# Reading a Helical Surface: A Binder for FliJ

Which residue do you notice first on this target? I would start with a phenylalanine, the only one in the site, on a helix among leucines, alanines and serines. A flat, greasy ring like that invites nonpolar company. The target is the flagellar protein FliJ from an unclassified Cellulomonas; FliJ proteins belong to the export machinery that helps build bacterial flagella. The binder is a small protein of 94 residues, mostly strands.

Target: MSVFGLGGLLRVRTFREETAAAELGQAERRRRERRAAADDTLQRLAATGEPVDQVLFHATIASRLALSSLLAERSAEAAEADRAADERRDAWSAARRDLRAVERLAEHHEERERLAEGRAEQHVLDEAAARRRTDGGVPGRDDEGTQG

Starting binder: MEKVKFESNLAIIKGAPWYIDVDDNIVKFKPRKVEDGSFLFTIKLLKYVEEKGKYRLEVLKSLTVELKPVGKYKGFVIVSEEQIAETVEKILKK

Folding the sequences together gives this model.
């Protein structure tokens, strides 16, 4: 894979990871909000008493029915938000793994480049040293074709 | 009598009775046996009865049904509106 391909892939994978992290943050906030709404409804329902007075009986029944219906709705919303957050966490984890894989490839490519540069530099130094030994030891000698 | 309809599912707490008012018919749902995945309820049709200036609830009919939860939340079980409506229709017709 060329160096141009790795740089582009790294940028794409970084963008995807950052996007997934943001979507996870949004889903986690929604999860907390939906759970709080359901818990509030549950507390209001739990605070209602049993109907014992004819005057309040129908009002109490109507109130408990409305809260019961609202709790069912809000608990379903909380369950969906839980599922959505779990999905976003899985997506973020996958995006992070993909990003780290490309980062490792980039690190290996950079290491290969450093090693290749080091070998080339060492070769130049070895040639220069060999040239100095040959020139200094035998004046007028042709050192073309020197071998190591 | 027209079909009974409810617009949303209901949350019912385990071990505590629920009351539903349908056209001045009071229907009581009392949990009797609770197992994972299904609930047995005693369903009672109640009527206000005036005796010497005082009111009480009199049981007119009783039946037992098994209701299957579609969800749960912290000690409440969620029962579908269809199951509740079907149960109310059964006790109102008998």
């Amino acid at each position: 894979m060329s160096v141009f391909g790795l740089g582009g892939l790294l940028r794409v994978r970084t963008f995807r990871e950052e996007t997934a992290a943001a979507e996870l943050g949004q889903a986690e906030r929604r999860r907390r909000e939906r759970r709080a709404a359901a818990d509030d409804t549950l507390q209001r329902l739990a605070a209602t008493g049993e109907p014992v007075d004819q005057v309040l009986f129908h009002a109490t029944i109507a109130s408990r029915l409305a809260l019961s219906s609202l709790l069912a709705e809000r608990s379903a919303e909380a369950a969906e938000a839980d599922r959505a957050a779990d999905e976003r966490r899985d997506a973020w984890s996958a995006a992070r793994r993909d990003l780290r894989a490309v980062e490792r490839l980039a690190e290996h490519h950079e290491e290969r480049e450093r090693l290749a540069e080091g070998r080339a530099e060492q070769h130049v130094l070895d040639e220069a040293a060999a040239r100095r030994r040959t020139d200094g030891g035998v004046p007028g000698r042709d050192d073309e074709g020197t071998q190591g | 009598m027209e079909k009974v309809k409810f617009e949303s599912n209901l949350a019912i707490i385990k071990g505590a009775p629920w009351y539903i008012d349908v056209d001045d018919n009071i229907v009581k749902f009392k949990p009797r046996k609770v197992e994972d995945g299904s609930f047995l309820f005693t369903i009672k049709l109640l009527k206000y009865v005036e005796e010497k200036g005082k009111y009480r609830l009199e049981v007119l009919k009783s039946l037992t049904v098994e209701l299957k939860p579609v969800g749960k939340y912290k000690g409440f079980v969620i029962v579908s509106e269809e199951q509740i409506a079907e149960t109310v229709e059964k006790i109102l017709k008998k």

That phenylalanine is the target's Phe57. In the starting model, the binder's Tyr19, Ile26, Tyr48 and Leu57 all rest against it. Further along, the binder's Trp18 leans on the target's Leu45, Arg64 and Ser68, and its Phe76 sits among the target's Leu42, Leu45 and Leu71.

Every structure here is a computed model, and every verdict on binding is calculated from such models, not measured at the bench. Each round tests replacements on the best design so far, which we call the baseline.

## The Ser68 and Ser69 edge

Good or bad for binding: Ser8→Lys? Ser8 lies in a loop of the binder, just before the first strand, and hydrogen-bonds to the target's Ser69.

Prediction: Neither good nor bad. The baseline stays as it is. Lys8 gives up Ser69 and reaches the target's Glu73 instead, forming a salt bridge. Opposite charges attract, so one polar contact has probably been traded for another of similar worth.

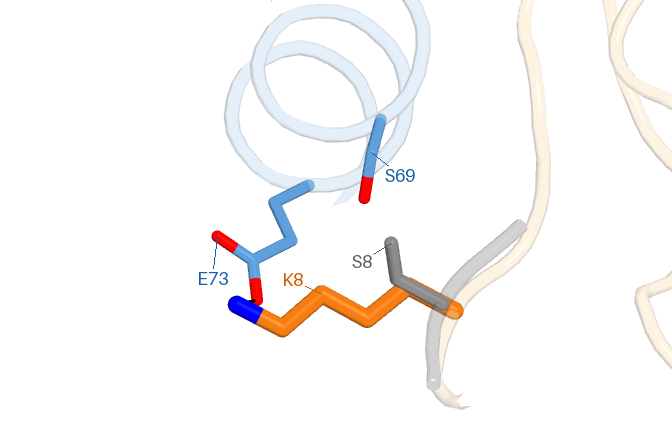
Ser8→Lys in close-up, with the old side chain in gray, the new one in orange, and the target's Ser69 and Glu73 in blue. In every panel, a dashed line is a polar contact in that particular model; the text goes by what most predictions agree on, which may be fewer bonds.

Is the pair Ser8→Val and Leu10→His something I'd regret ordering, binding-wise? Ser8 still offers its hydrogen bond to the target's Ser69. Leu10, on the binder's first strand, covers the target's Leu65, Ser68 and Ser69.

Prediction: Probably; computed binding gets far worse, and the baseline is kept. The model no longer places either new side chain reliably, so there are no new contacts to read. Valine cannot replace serine's side-chain hydrogen bond, and histidine is more polar than leucine. Either loss may matter, and the round cannot separate them.

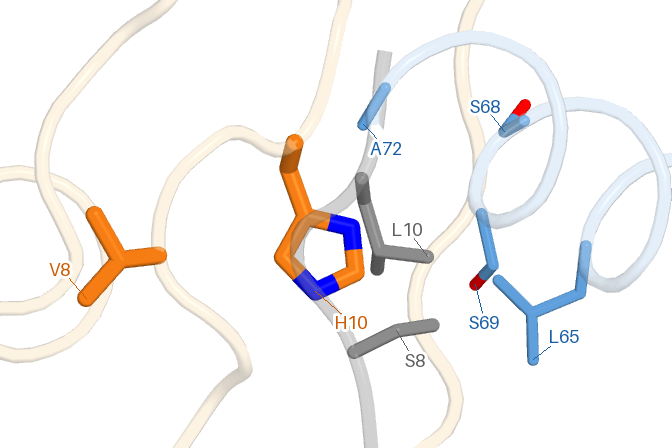
Leu10→His and Ser8→Val in close-up, with the target's Leu65, Ser68, Ser69 and Ala72.

With respect to this target, would you tell me whether the Leu10→Lys, Tyr73→Phe variant is predicted to improve on the baseline? Leu10 has the same three neighbors as before. Tyr73, in a loop near the binder's other end, packs against the target's Ala38, Leu42 and Ser75 and hydrogen-bonds to its Asp39.

Prediction: No, a step backward. The baseline remains. Again neither new side chain has a trustworthy position. A charged lysine is a poor match for the nonpolar Leu65, and phenylalanine lacks the hydroxyl that tyrosine can use in hydrogen bonds. Which change does the harm stays open.

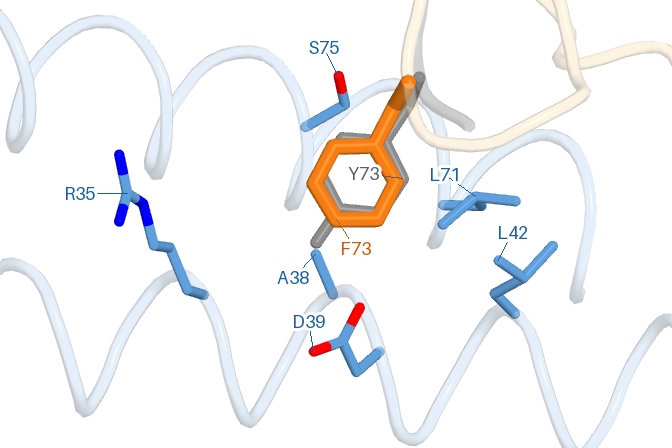
Tyr73→Phe in close-up, with the target's Arg35, Ala38, Asp39, Leu42, Leu71 and Ser75.

## The Ala72 face

Good or bad for binding: Tyr55→Lys together with Ile78→Trp? Tyr55, on the fifth strand, lies against the target's Gln54. Ile78, on the sixth strand, lies against the target's Ala72.

Prediction: Bad; the modelled binding is worse, and the baseline holds. Lys55 keeps its contact with Gln54, and Trp78 touches both Leu71 and Ala72. Elsewhere, though, Leu10 loses Leu65 and Ser69, and Ala11 loses a backbone-to-backbone hydrogen bond with the target's Ser68. Tryptophan's bulk may disturb the fit along that edge, but the lysine arrived with it, so the blame cannot be assigned.

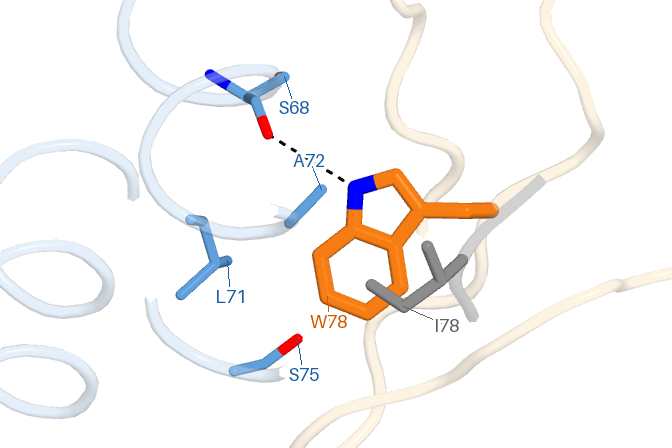
Ile78→Trp in close-up, with the target's Ser68, Leu71, Ala72 and Ser75.

Is Gly75→Asp something I'd regret ordering? Gly75 sits in the loop just before Phe76 and has no steady contact with the target.

Prediction: Not really; expected binding is about unchanged, and the baseline is too. Asp75 finds no steady partner either. A side chain that meets nothing on the target probably has little to add or spoil.

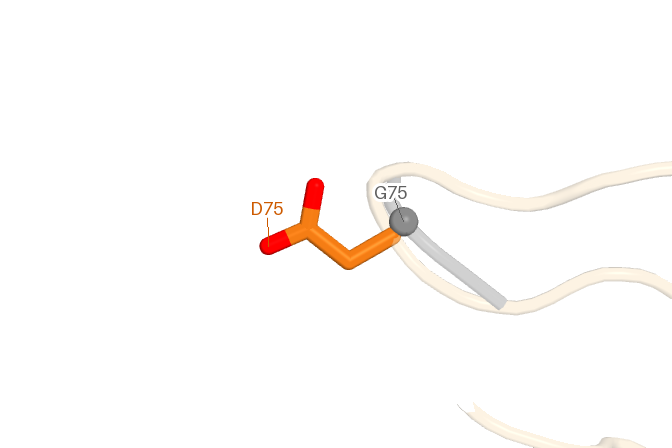
Gly75→Asp in close-up, with no target residue close enough to be drawn.

Now a triple: Ala16→Phe, Ile78→Val and Lys90→Ala. Is this variant predicted to be an improvement on the baseline? Ala16, in a loop before the second strand, and Lys90, on the binder's helix, make no steady contact. Ile78 still packs on the target's Ala72.

Prediction: Yes, an improvement. All three replacements carry forward into a new baseline. Phe16 now lies against the target's Arg64, Val78 keeps Ala72, and Ala90 touches nothing. Nearby, Ala11 gains Ala72, while Ile13 gains Leu42 and Leu45. There are costs: Tyr73 loses Ala38 and Asp39, and Lys74 loses its salt bridge with Asp39. The added nonpolar contact plausibly outweighs them, though the three changes are not tested apart.

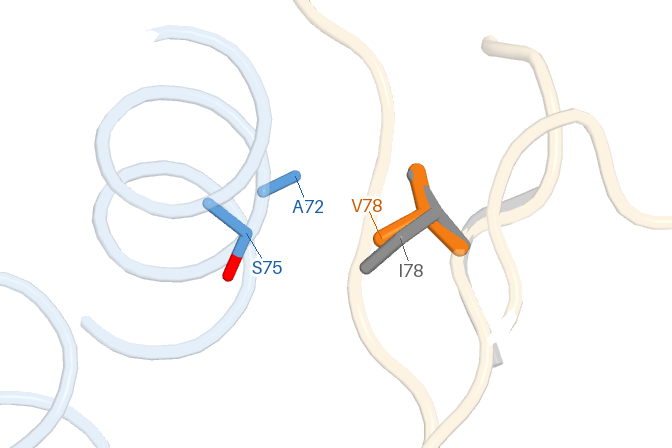
Ile78→Val in close-up, with the target's Ala72 and Ser75.

## The Arg64 and Ser68 patch

Good or bad for binding: Trp18→Ile? Trp18 is on the second strand, and in the present baseline it packs only on the target's Arg64.

Prediction: Good. Ile18 joins the baseline. It touches both Arg64 and Ser68. Elsewhere, the binder's Glu50 gains Gln54, and Tyr55 gains packing on Pro51 and a hydrogen bond to that residue's backbone, while Asp21 gives up its hydrogen bond to His58. The smaller side chain likely lets the surfaces settle better, and here a single replacement accounts for the whole gain.

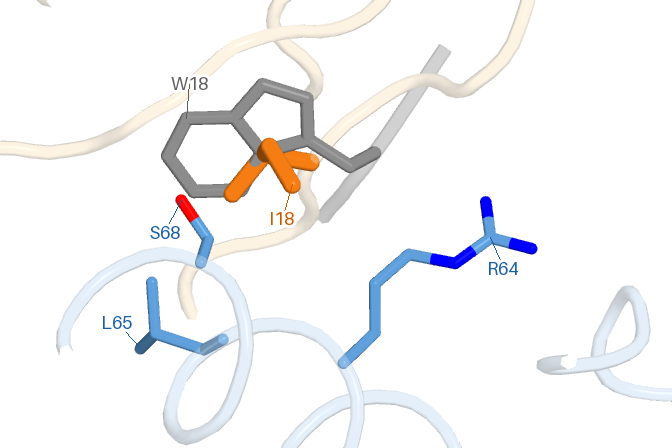
Trp18→Ile in close-up, with the target's Arg64, Leu65 and Ser68.

Is Ala11→Leu with Glu51→Arg something I'd regret ordering? Ala11, on the first strand, packs on the target's Leu71 and Ala72 and makes two hydrogen bonds with Ser68 through its own backbone. Glu51, on the fourth strand, only grazes Gln54.

Prediction: Probably; binding is modelled as far worse, and the baseline does not move. Leu11 still packs on Leu71 and Ala72 but keeps just one of the two hydrogen bonds, and Arg51 has no steady contact. Ile18 also loses Arg64. Leucine may simply be too large for a spot that suits alanine, though Glu51→Arg could share the fault.

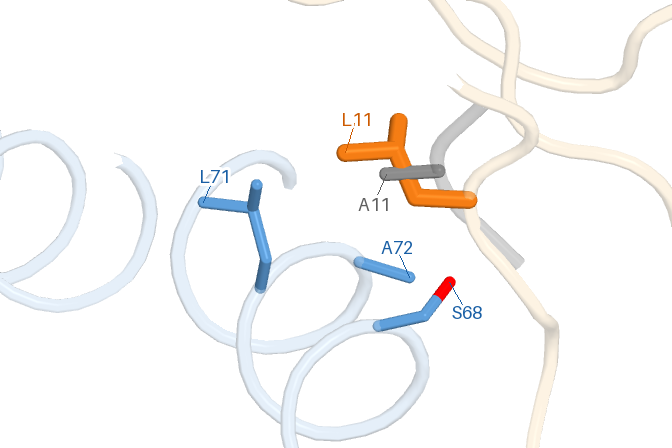
Ala11→Leu in close-up, with the target's Ser68, Leu71 and Ala72.

## From the Ser75 loop to the Phe57 end

Would you let me know whether Tyr73→His is predicted to improve on the baseline? In this baseline, Tyr73 rests only on the target's Ser75.

Prediction: No, roughly equal. Tyr73 stays. His73 keeps the Ser75 contact, and although Ile13 gains Ala46, Tyr55 loses its packing on Pro51. One aromatic ring seems able to stand in for another here.

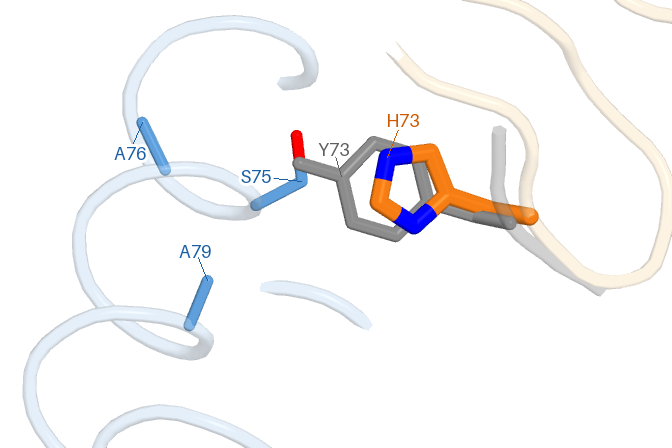
Tyr73→His in close-up, with the target's Ser75, Ala76 and Ala79.

Good or bad for binding: Tyr48→Leu? Tyr48, on the fourth strand, packs on the target's Gln54 and on Phe57, the ring we began with.

Prediction: Neither good nor bad, so the baseline keeps its tyrosine. Leu48 lightly brushes Phe57 and His58. Three contacts vanish elsewhere: Tyr19 with Glu50, Glu50 with Gln54, and Tyr55 with the backbone of Pro51. The contacts alone would suggest a loss, and they do not explain the even result.

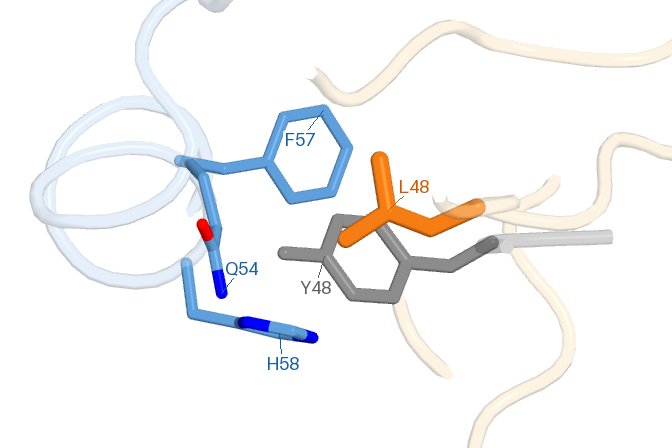
Tyr48→Leu in close-up, with the target's Gln54, Phe57 and His58.

Is Tyr73→Asn something I'd regret ordering? The old residue is again Tyr73, resting on the target's Ser75.

Prediction: Not really; computed binding is about the same, and Tyr73 remains in the baseline. Asn73 hydrogen-bonds to Ser75, and Ile13 again gains Ala46. A polar partner for a polar serine probably makes up for the lost ring.

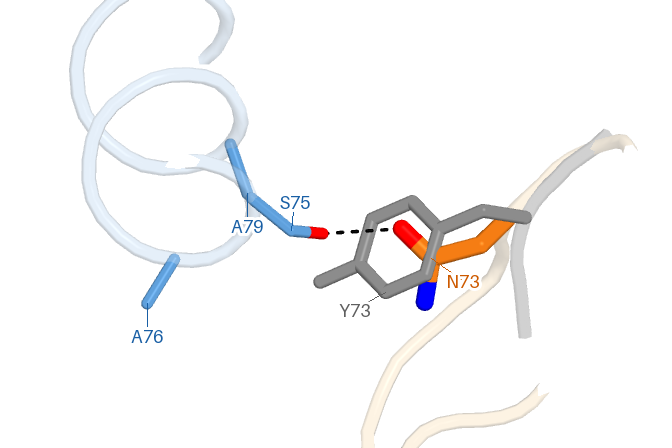
Tyr73→Asn in close-up, with the target's Ser75, Ala76 and Ala79.

Is Phe76→Asp predicted to be an improvement on the baseline? Phe76 sits in the loop before the sixth strand and packs on the target's Leu42, Leu71 and Ser75.

Prediction: No, a large step backward. Phe76 stays. The model gives Asp76 no dependable placement. A small, negatively charged side chain is a poor substitute for an aromatic ring beside two leucines, which is the likely reason, and no other replacement clouds the reading.

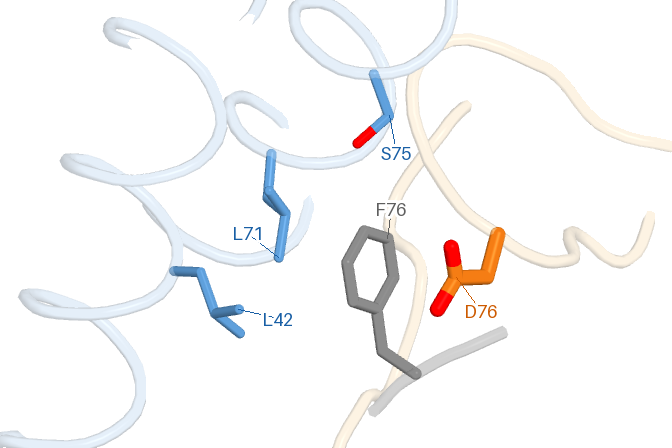
Phe76→Asp, laid onto the earlier design's pose, with the target's Leu42, Leu71 and Ser75.

Good or bad for binding: Asp21→Trp? Asp21, on the second strand, makes only slight contact with the target's His58 and Ile61.

Prediction: Neither good nor bad, and the baseline stands. Trp21 packs more fully on both residues, as a large aromatic can. Meanwhile Tyr19 loses its hydrogen bond to Glu50, and Tyr55 loses Val52, which may cancel the benefit.

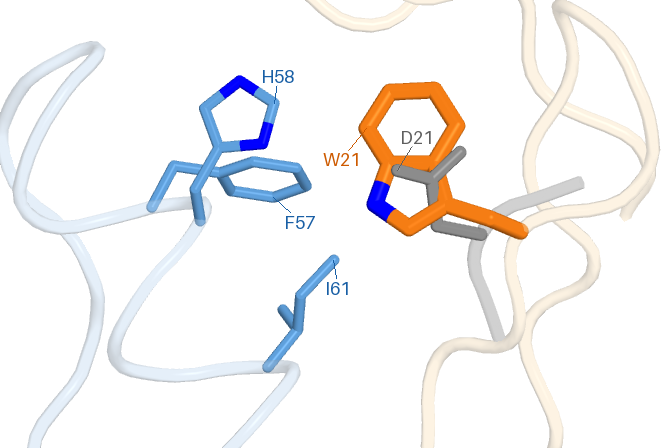
Asp21→Trp in close-up, with the target's Phe57, His58 and Ile61.

Is the pair Pro69→Asn and Phe76→Tyr something I'd regret ordering? Pro69, in a loop, makes no steady contact. Phe76 holds its place against Leu42, Leu71 and Ser75.

Prediction: No, it improves binding. Both replacements enter the baseline. Tyr76 keeps all three neighbors and adds a hydrogen bond to Ser75; Asn69 touches nothing steadily. Tyr73 also gains packing on Ala78 and a hydrogen bond to its backbone, while Val78 loses Ala72 and Tyr55 loses Pro51. Tyrosine's extra hydroxyl is a reasonable explanation, but Asn69 came along, so the credit is not settled.

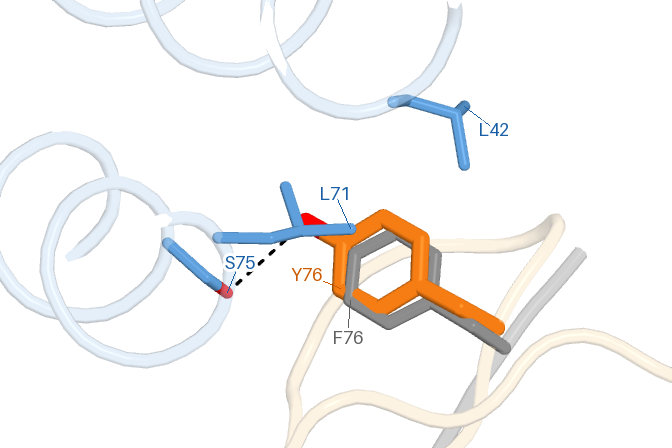
Phe76→Tyr in close-up, with the target's Leu42, Leu71 and Ser75.

Last, would Asp21→Pro with Leu60→Glu be predicted to improve on the baseline? Asp21 still only grazes His58 and Ile61, and Leu60, on the fifth strand, has no steady contact.

Prediction: No, roughly equal, and neither replacement is kept. Pro21 brushes Ile61 and Leu65, and Glu60 meets nothing. Slight contacts before and after probably leave little to win or lose.

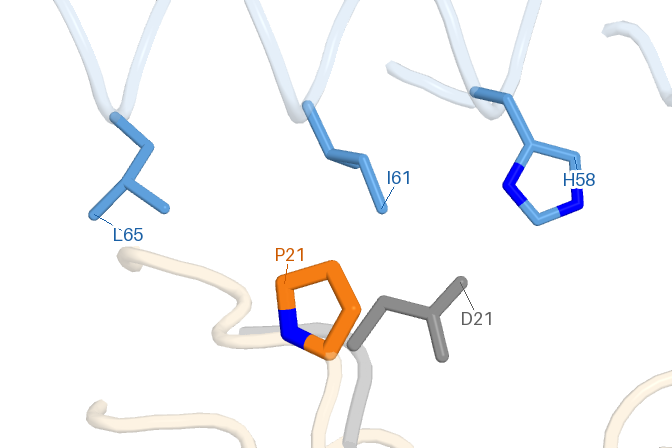
Asp21→Pro in close-up, with the target's His58, Ile61 and Leu65.

## What this target wants from a binder

The best design is therefore the one carrying Phe16, Ile18, Asn69, Tyr76, Val78 and Ala90. Its binding is predicted to be far better than the starting design's.

Final binder: MEKVKFESNLAIIKGFPIYIDVDDNIVKFKPRKVEDGSFLFTIKLLKYVEEKGKYRLEVLKSLTVELKNVGKYKGYVVVSEEQIAETVEAILKK

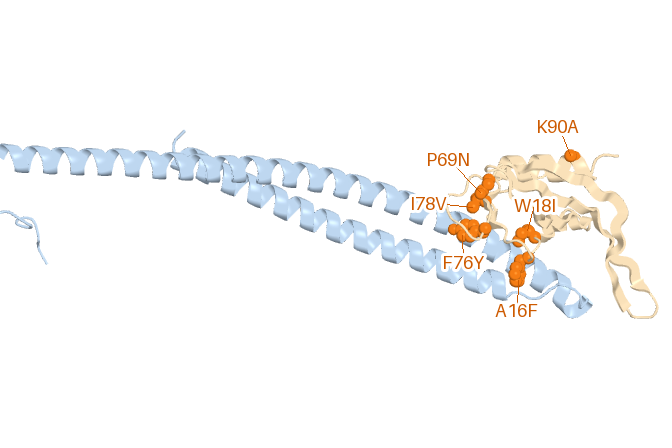
The whole final complex, with the target in pale blue, the binder in pale orange, and the side chains that differ from the start as orange spheres.

What do the predictions favor? At position 76, a large aromatic among the target's Leu42, Leu71 and Ser75. Tyrosine is in the best design, and aspartate is the clearest thing to avoid. At position 18, isoleucine against Arg64 and Ser68 is favored over tryptophan, and that comparison is clean.

Along the Ser68 edge, the safer choices are leucine at position 10 and alanine at 11. Histidine and lysine at 10, and leucine at 11, appear only in losing pairs, so the warning is reasonable but unproven. The same caution applies to tryptophan at 78, where a modest nonpolar residue, isoleucine or valine, sits in better company. Phenylalanine at 16 arrives with a gain it may or may not have caused.

Near Phe57, the final model keeps nonpolar and aromatic cover from Ile26, Tyr48 and Leu57, though leucine at 48 scores about as well. Other positions are forgiving. Position 8 accepts serine or lysine, 73 accepts tyrosine, histidine or asparagine, and 21 tolerates very different side chains. So spend your effort first where the binder meets Leu42, Leu71, Arg64 and Ser68, with nonpolar side chains sized to fit, and add polar groups where a partner such as Ser75 is waiting.